The target is an Rrf2 family transcriptional regulator from Lactobacillales: MRQPAQLSDAIHILIYIAFIENPDELTSDVIAASVNTNPARVRKIMGQLKKAGLLISTRGKSEPKLAKLLNEISILDVYQAVNSTQTLLAIDSDVCAQCIVGESIQEIVEIKFADIQAVAQKRMASITLAEIMDDFIQLSSSRHPNNPELYEHMRG

The starting design is a 93-residue minibinder: GREHQKNQFKAGLLEIKTAFSWYLRQVRAGRGDAADLIRKLRSVARAFEEEISSPGYQEVFSDDPDERAKQQAALDEMRRLIAEQERAYRARQ

Predicted complex (target, then binder):
């Protein structure tokens, strides 16, 4: 199974949209090229982000803009927007209900997985897109020390 | 494919245009050191020129003269705006 990296793609989409100040050329085709995926997938993820209140349309159509400041959007907000009904760890509910282990074990595992999920979501809530942008700029400055003018405009 | 490659170039060029617009706004607003901001505008325009002159860009857009003309016009406009800021800076010296 390949599972799409919907969360990381959604974060990438939001960071890219925040990075670009002149959105009149910011099409789903261009965003998809940055993410290295197809435009239909980008439009689907952007639709989820809009429904969650993280993106809005501005003047005219197809000019996306963040609906909130970067420090107001956590990884948890993005996770819930694109994975609202899924947990990180899945339970196999299709097991032998007539054997003593199969009858009960998944219920116990589910309790343990819920604890893990809660801890993960608490950590996700503590990481903002502003922190991600700051870390991106810091990493970019170490990789491109001679061309800071290409990314430094995003310093908060 | 080729369309994906074209869009990758467009995404990168849009990033460069954004940086140019930001520095232009800073110098127009009188923020910071005008000489330093003008140097940064020149550096960003040079990066844009290098990208659209690259063999990869020329090959990928060999069948799209309208797109090449559009990006050349964007570079020409960057150069015009830089010259405008250079003249204004000299006039204040």
């Amino acid at each position: 199974m390949r599972q799409p990296a919907q969360l990381s793609d959604a974060i990438h989409i939001l960071i890219y949209i925040a990075f670009i100040e002149n959105p009149d050329e910011l099409t789903s085709d261009v965003i998809a090229a940055s993410v290295n995926t197809n435009p239909a997938r980008v439009r689907k993820i952007m639709g989820q982000l809009k429904k969650a209140g993280l993106l809005i349309s501005t003047r005219g159509k197809s000019e996306p803009k963040l609906a909130k400041l970067l420090n107001e959007i956590s990884i948890l907000d993005v996770y819930q927007a694109v994975n609202s009904t899924q947990t990180l760890l899945a339970i196999d509910s299709d097991v032998c209900a007539q054997c003593i282990v199969g009858e009960s074990i998944q219920e116990i595992v589910e309790i343990k997985f819920a604890d893990i999920q809660a801890v993960a979501q608490k950590r996700m809530a503590s990481i903002t897109l502003a922190e991600i942008m700051d870390d991106f700029i810091q990493l970019s400055s170490s990789r491109h020390p001679n061309n800071p003018e290409l990314y430094e405009h995003m310093r908060g | 494919g080729r369309e994906h490659q074209k869009n990758q170039f467009k995404a990168g060029l849009l990033e460069i245009k954004t940086a140019f617009s930001w520095y232009l706004r800073q110098v127009r607003a009188g923020r910071g050191d005008a000489a330093d901001l003008i140097r940064k505008l020149r550096s960003v325009a040079r990066a844009f020129e290098e990208e659209i002159s690259s063999p990869g860009y020329q090959e990928v857009f060999s069948d799209d003269p309208d797109e090449r003309a559009k990006q050349q016009a964007a570079l020409d406009e960057m150069r015009r705006l830089i010259a405008e800021q250079e003249r204004a800076y000299r006039a204040r010296q």

The site spans the target's helices and loops from Tyr16 to Thr37, plus a stretch around Glu149 to His153, mixing hydrophobic side chains with acidic ones. The binder meets it mainly with helices 1 and 2. All structures and binding effects here are computational predictions, with no experimental measurements behind them. Each mutant is compared with the template, the best design so far.

Is Ser21Glu with Trp22Arg bad news for binding? Yes, predicted binding suffers, and the mutant has no reliable pose. In the template's helix 1, Ser21 hydrogen-bonds to target Asn22, and Trp22 lies against target Glu21 and His153. Adding a negative charge near that glutamate or losing the broad ring could be responsible.

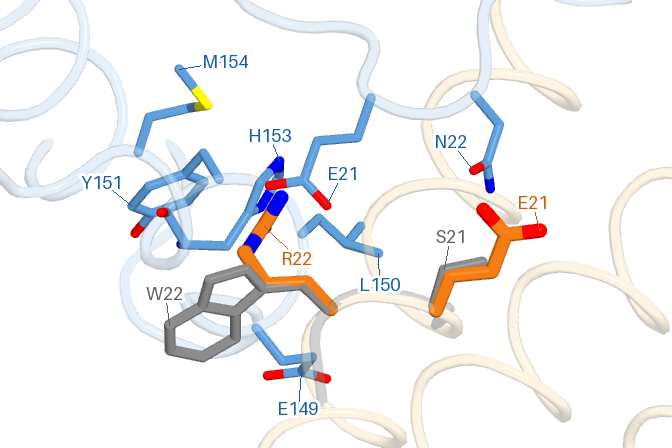
Ser21Glu and Trp22Arg overlaid on the template's pose near target Glu21, Asn22 and His153, with old side chains gray, new ones orange and target residues blue. Each close-up shows one of several predicted models, with close polar atoms joined by dashes; the text goes by what most predictions agree on, which may be fewer bonds.

Does Leu14Ala with Trp22Phe cost us anything? Yes, modelled binding drops, and placement becomes uncertain. Leu14, on helix 1, normally nestles against target Ile20, Glu25 and Leu26. Both substitutions shrink a side chain, so lost packing is a plausible cause.

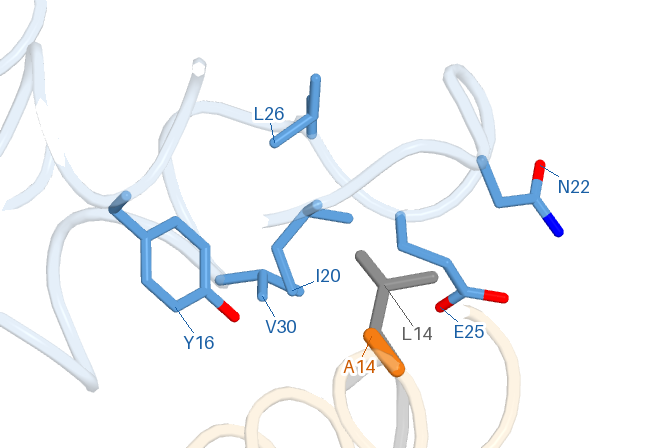
Leu14Ala beside target Ile20, Glu25 and Leu26.

If we order Arg25Leu with Lys40Gln, should we expect better or worse binding? Worse, the prediction says, with no dependable pose. Arg25 on helix 1 forms a salt bridge with target Glu21, and Lys40 on helix 2 forms one with target Glu152. Neutral replacements cannot supply that charge pairing, which may explain the drop.

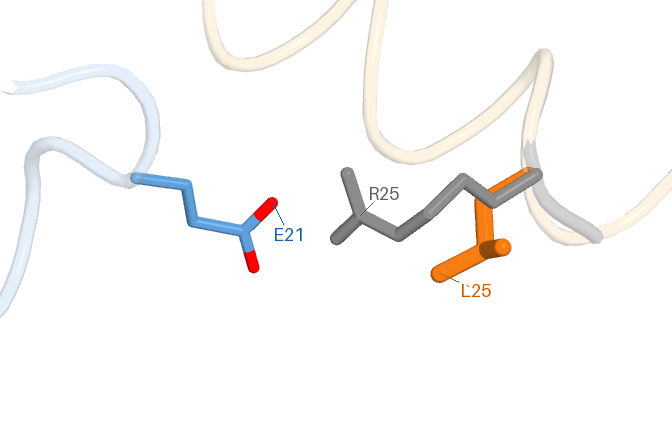
Arg25Leu overlaid on the template's pose near target Glu21.

At a best estimate, does Val44Ala strengthen, weaken or preserve binding? It weakens it, by this estimate, and leaves the pose unresolved. Val44 on helix 2 rests against target Glu149. Even a charged residue offers carbon atoms to pack against, and alanine is probably too short to reach them.

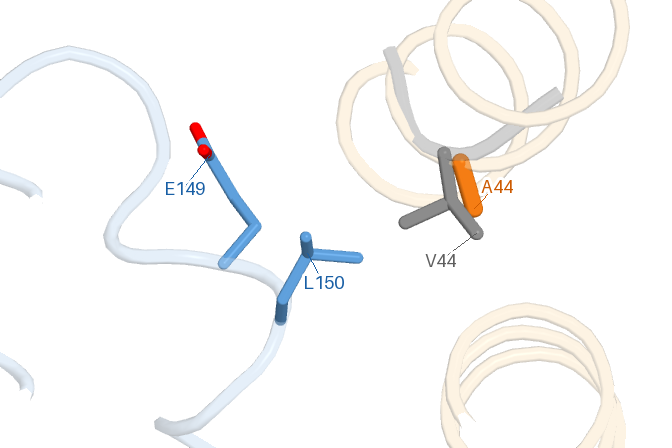
Val44Ala beside target Glu149 and Leu150.

True or false: Thr18Asn changes binding very little. True, as modelled, so the template stays. Thr18 on helix 1 contacts target Ile20 and Glu21. Asparagine still touches Ile20 and hydrogen-bonds to the target's His153 and the backbone of its Phe19 and Glu21. Binder Glu15 gains a hydrogen bond to target Tyr16, but binder Ala11 loses its own, and binder His4 and Gln8 leave target Ala33. The gains and losses may cancel.

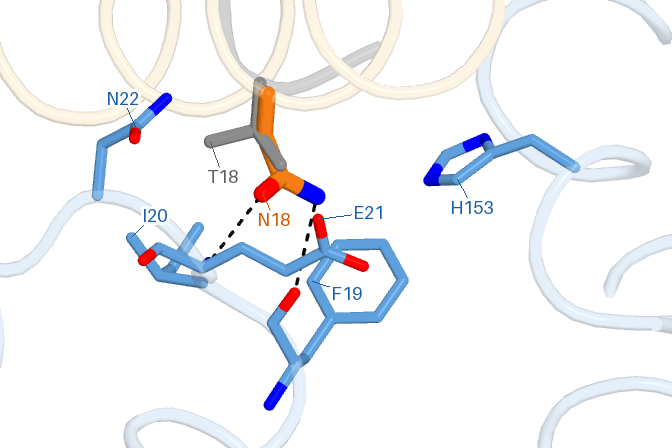
Thr18Asn among target Phe19, Ile20, Glu21 and His153.

Does the Leu14Trp, Thr18Tyr mutant hold onto the target as well as before? No, it is predicted to hold less well, and no clear pose emerges. Both original side chains touch target Ile20, and two large rings may crowd that loop.

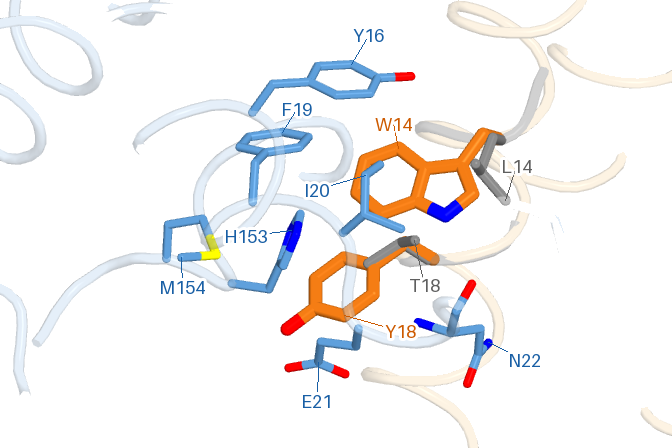
Leu14Trp and Thr18Tyr overlaid on the template's pose around target Ile20 and Glu21.

Is Thr18Ser with Ala73Arg bad news? No, predicted binding rises, and this becomes the template. Ser18 keeps the contacts with target Ile20 and Glu21 and adds hydrogen bonds to the backbone of target Glu21 and Asn22, although binder Glu15 loses touch with Ile20. Position 73, on helix 4, makes no lasting target contact before or after. Serine offers the more visible explanation, but arginine could help through its charge, and neither is tested alone.

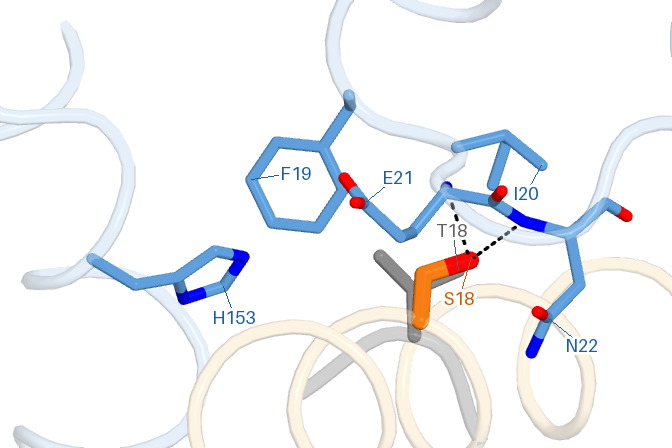
Thr18Ser beside target Ile20, Glu21 and Asn22.

Is there a price for Ile16Thr with Arg25Phe? Yes, a large loss of computed binding, with no trustworthy pose. Ile16 on helix 1 leans on target Leu150, a contact that a smaller, more polar threonine probably serves poorly. Phenylalanine, meanwhile, cannot replace Arg25's salt bridge to target Glu21.

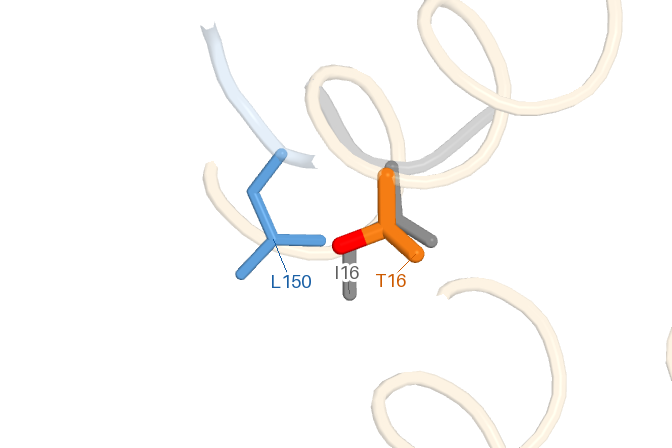
Ile16Thr beside target Leu150.

Would Ala11Leu with Ile16Asp bind better or worse than the template? Far worse, by prediction, and its placement is unclear. Ala11 on helix 1 sits close enough to target Tyr16 for a backbone hydrogen bond, so leucine may not fit. Aspartate would also put a charge against the hydrophobic target Leu150.

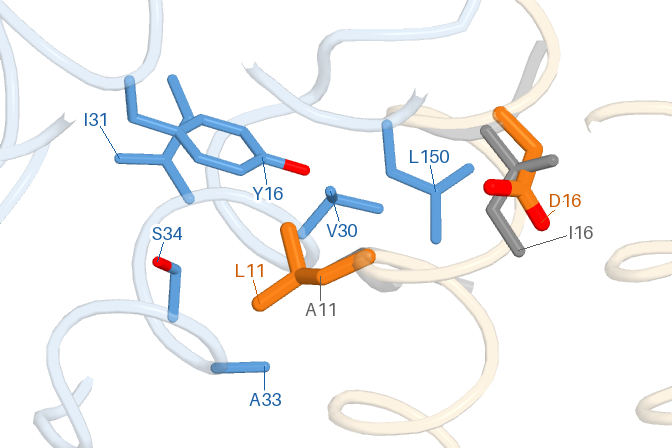
Ala11Leu and Ile16Asp overlaid on the template's pose near target Tyr16, Val30 and Leu150.

Should Asn7Asp with Leu14Glu strengthen, weaken or preserve binding? It weakens it greatly, by this estimate, and the mutant finds no convincing pose. Asn7 on helix 1 touches target Asp29, while Leu14 lies against target Ile20, Glu25 and Leu26. Each substitution brings an acid toward another acid, making repulsion a likely contributor.

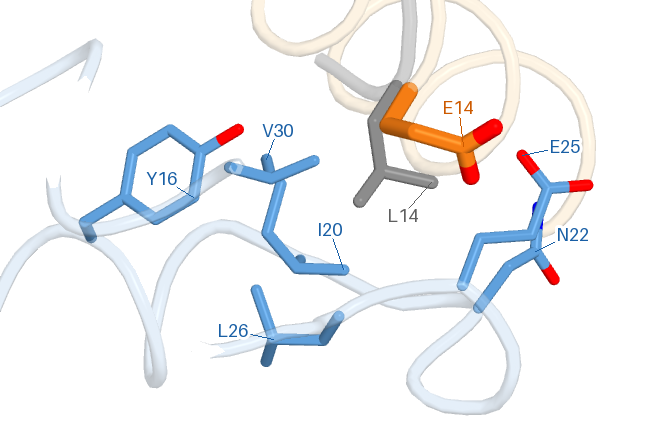
Leu14Glu overlaid on the template's pose near target Ile20, Glu25 and Leu26.

True or false: His4Phe makes little difference. False; modelled binding improves, and Phe4 joins the template. Near the start of helix 1, histidine touches target Ala33 and hydrogen-bonds to target Asn36. Phenylalanine gives up that bond and packs against both residues, suggesting that a nonpolar ring is worth more here.

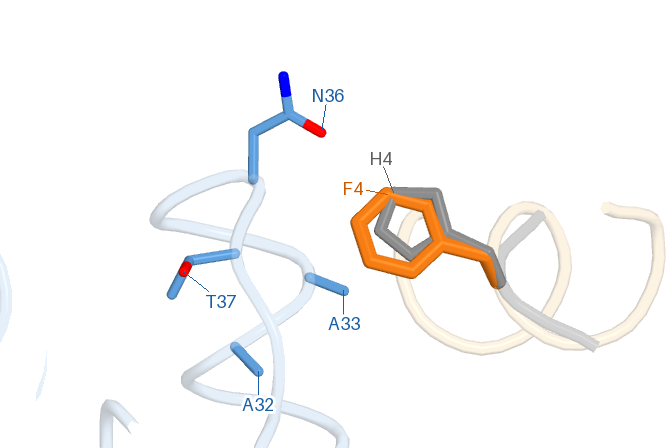
His4Phe beside target Ala33 and Asn36.

Does the Ala19Asn, Ser43Tyr mutant keep its grip? No, the predicted grip is far weaker, and the pose is in doubt. Ala19 on helix 1 only grazes target Glu149, Leu150 and His153, while Ser43 on helix 2 touches and hydrogen-bonds to Glu149. There may be too little room for larger side chains.

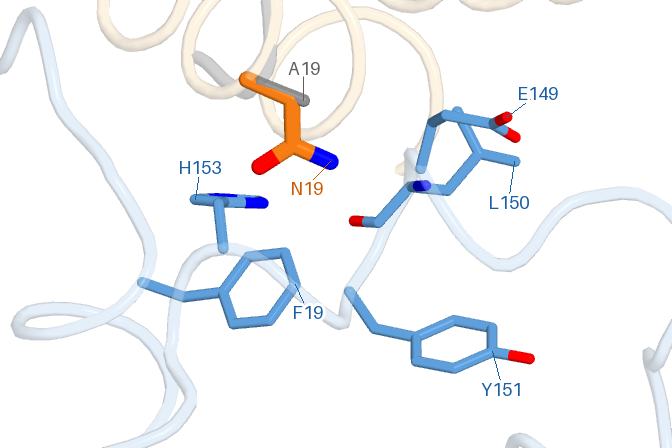
Ala19Asn overlaid on the template's pose near target Glu149, Leu150 and His153.

Does Glu3Arg with Glu15Ile spell trouble? No, computed binding rises sharply, and both substitutions carry forward. On helix 1, Ile15 contacts target Tyr16 and Phe19 just as glutamate does, while position 3 has no steady partner either way. Binder Ala47 even loses contact with target Leu150, so the contacts alone do not explain the gain. Isoleucine probably suits the aromatic rings better, and shedding negative charge may help against an acidic site, but the two effects cannot be separated.

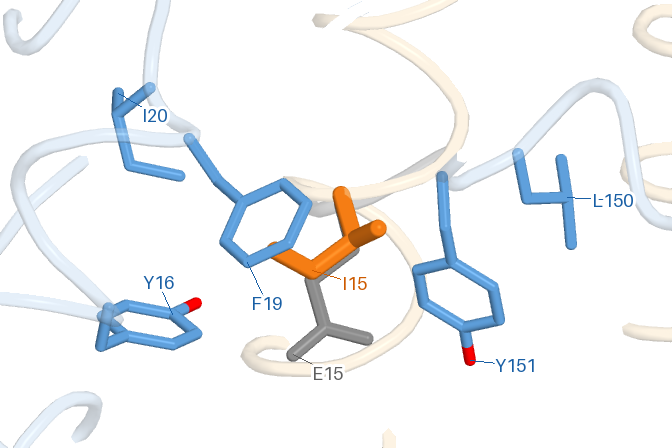
Glu15Ile beside target Tyr16 and Phe19.

Does Trp22Ser cost us any binding? Yes, the prediction shows a loss. Serine touches and hydrogen-bonds to target His153 but gives up tryptophan's contact with target Glu21. Binder Ala19 and Tyr23 gain contacts with His153, while Lys40 loses its salt bridge to target Glu152 and Ser43 stops packing against target Glu149. The large ring seems to support the wider interface.

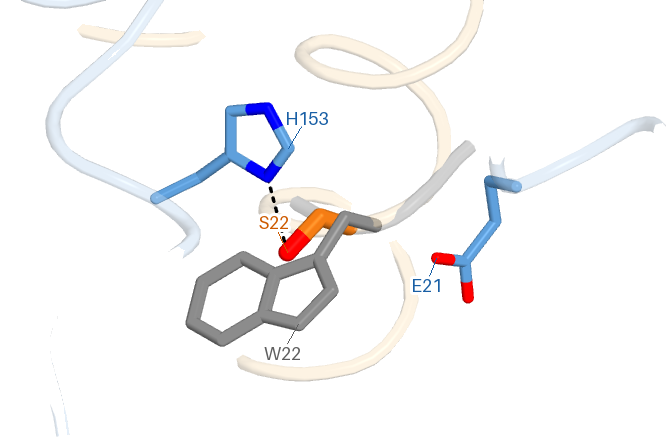
Trp22Ser beside target Glu21 and His153.

Would Ser21Ala with Arg25Lys be a better or worse one to order? Neither; expected binding is about the same, and the template stays. Alanine touches target Glu21 as the template's serine does, and lysine preserves the salt bridge to it. Small size at 21 and positive charge at 25 appear sufficient.

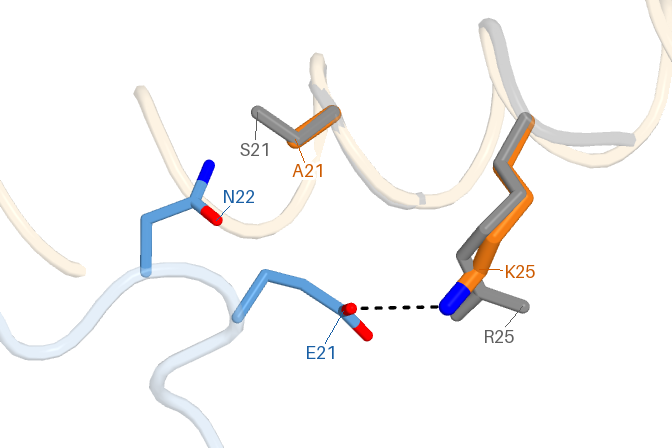
Ser21Ala and Arg25Lys beside target Glu21 and Asn22.

The best design carries Glu3Arg, His4Phe, Glu15Ile, Thr18Ser and Ala73Arg. It has a confidently modelled interface and far better predicted binding than the start: GRRFQKNQFKAGLLIIKSAFSWYLRQVRAGRGDAADLIRKLRSVARAFEEEISSPGYQEVFSDDPDERAKQQRALDEMRRLIAEQERAYRARQ

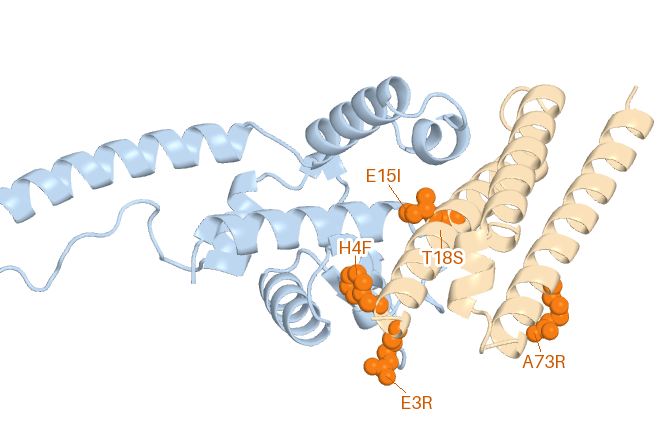
The final complex, with the target pale blue, the binder pale orange and side chains that differ from the start as orange spheres.

The predictions favor hydrophobic packing along the binder's helix 1: Phe4 against target Ala33 and Asn36, Leu14 against Ile20 and Leu26, Ile15 against Tyr16 and Phe19, Ile16 against Leu150, and Trp22 against Glu21 and His153. On helix 2, they favor Val44 against target Glu149 and Leu150. Single substitutions back the choices at 4, 22 and 44; the others rest on paired changes.

They also favor positive charges at binder positions 17, 25 and 40, facing target Glu25, Glu21 and Glu152, though 17 is never varied. Binder positions 11, 19, 21 and 43 seem best kept small, with a compact hydrogen-bonding side chain at 18. The changes to avoid, by these predictions, are placing acids near the target's acids, adding bulk at close contacts, and trimming the side chains that do the packing.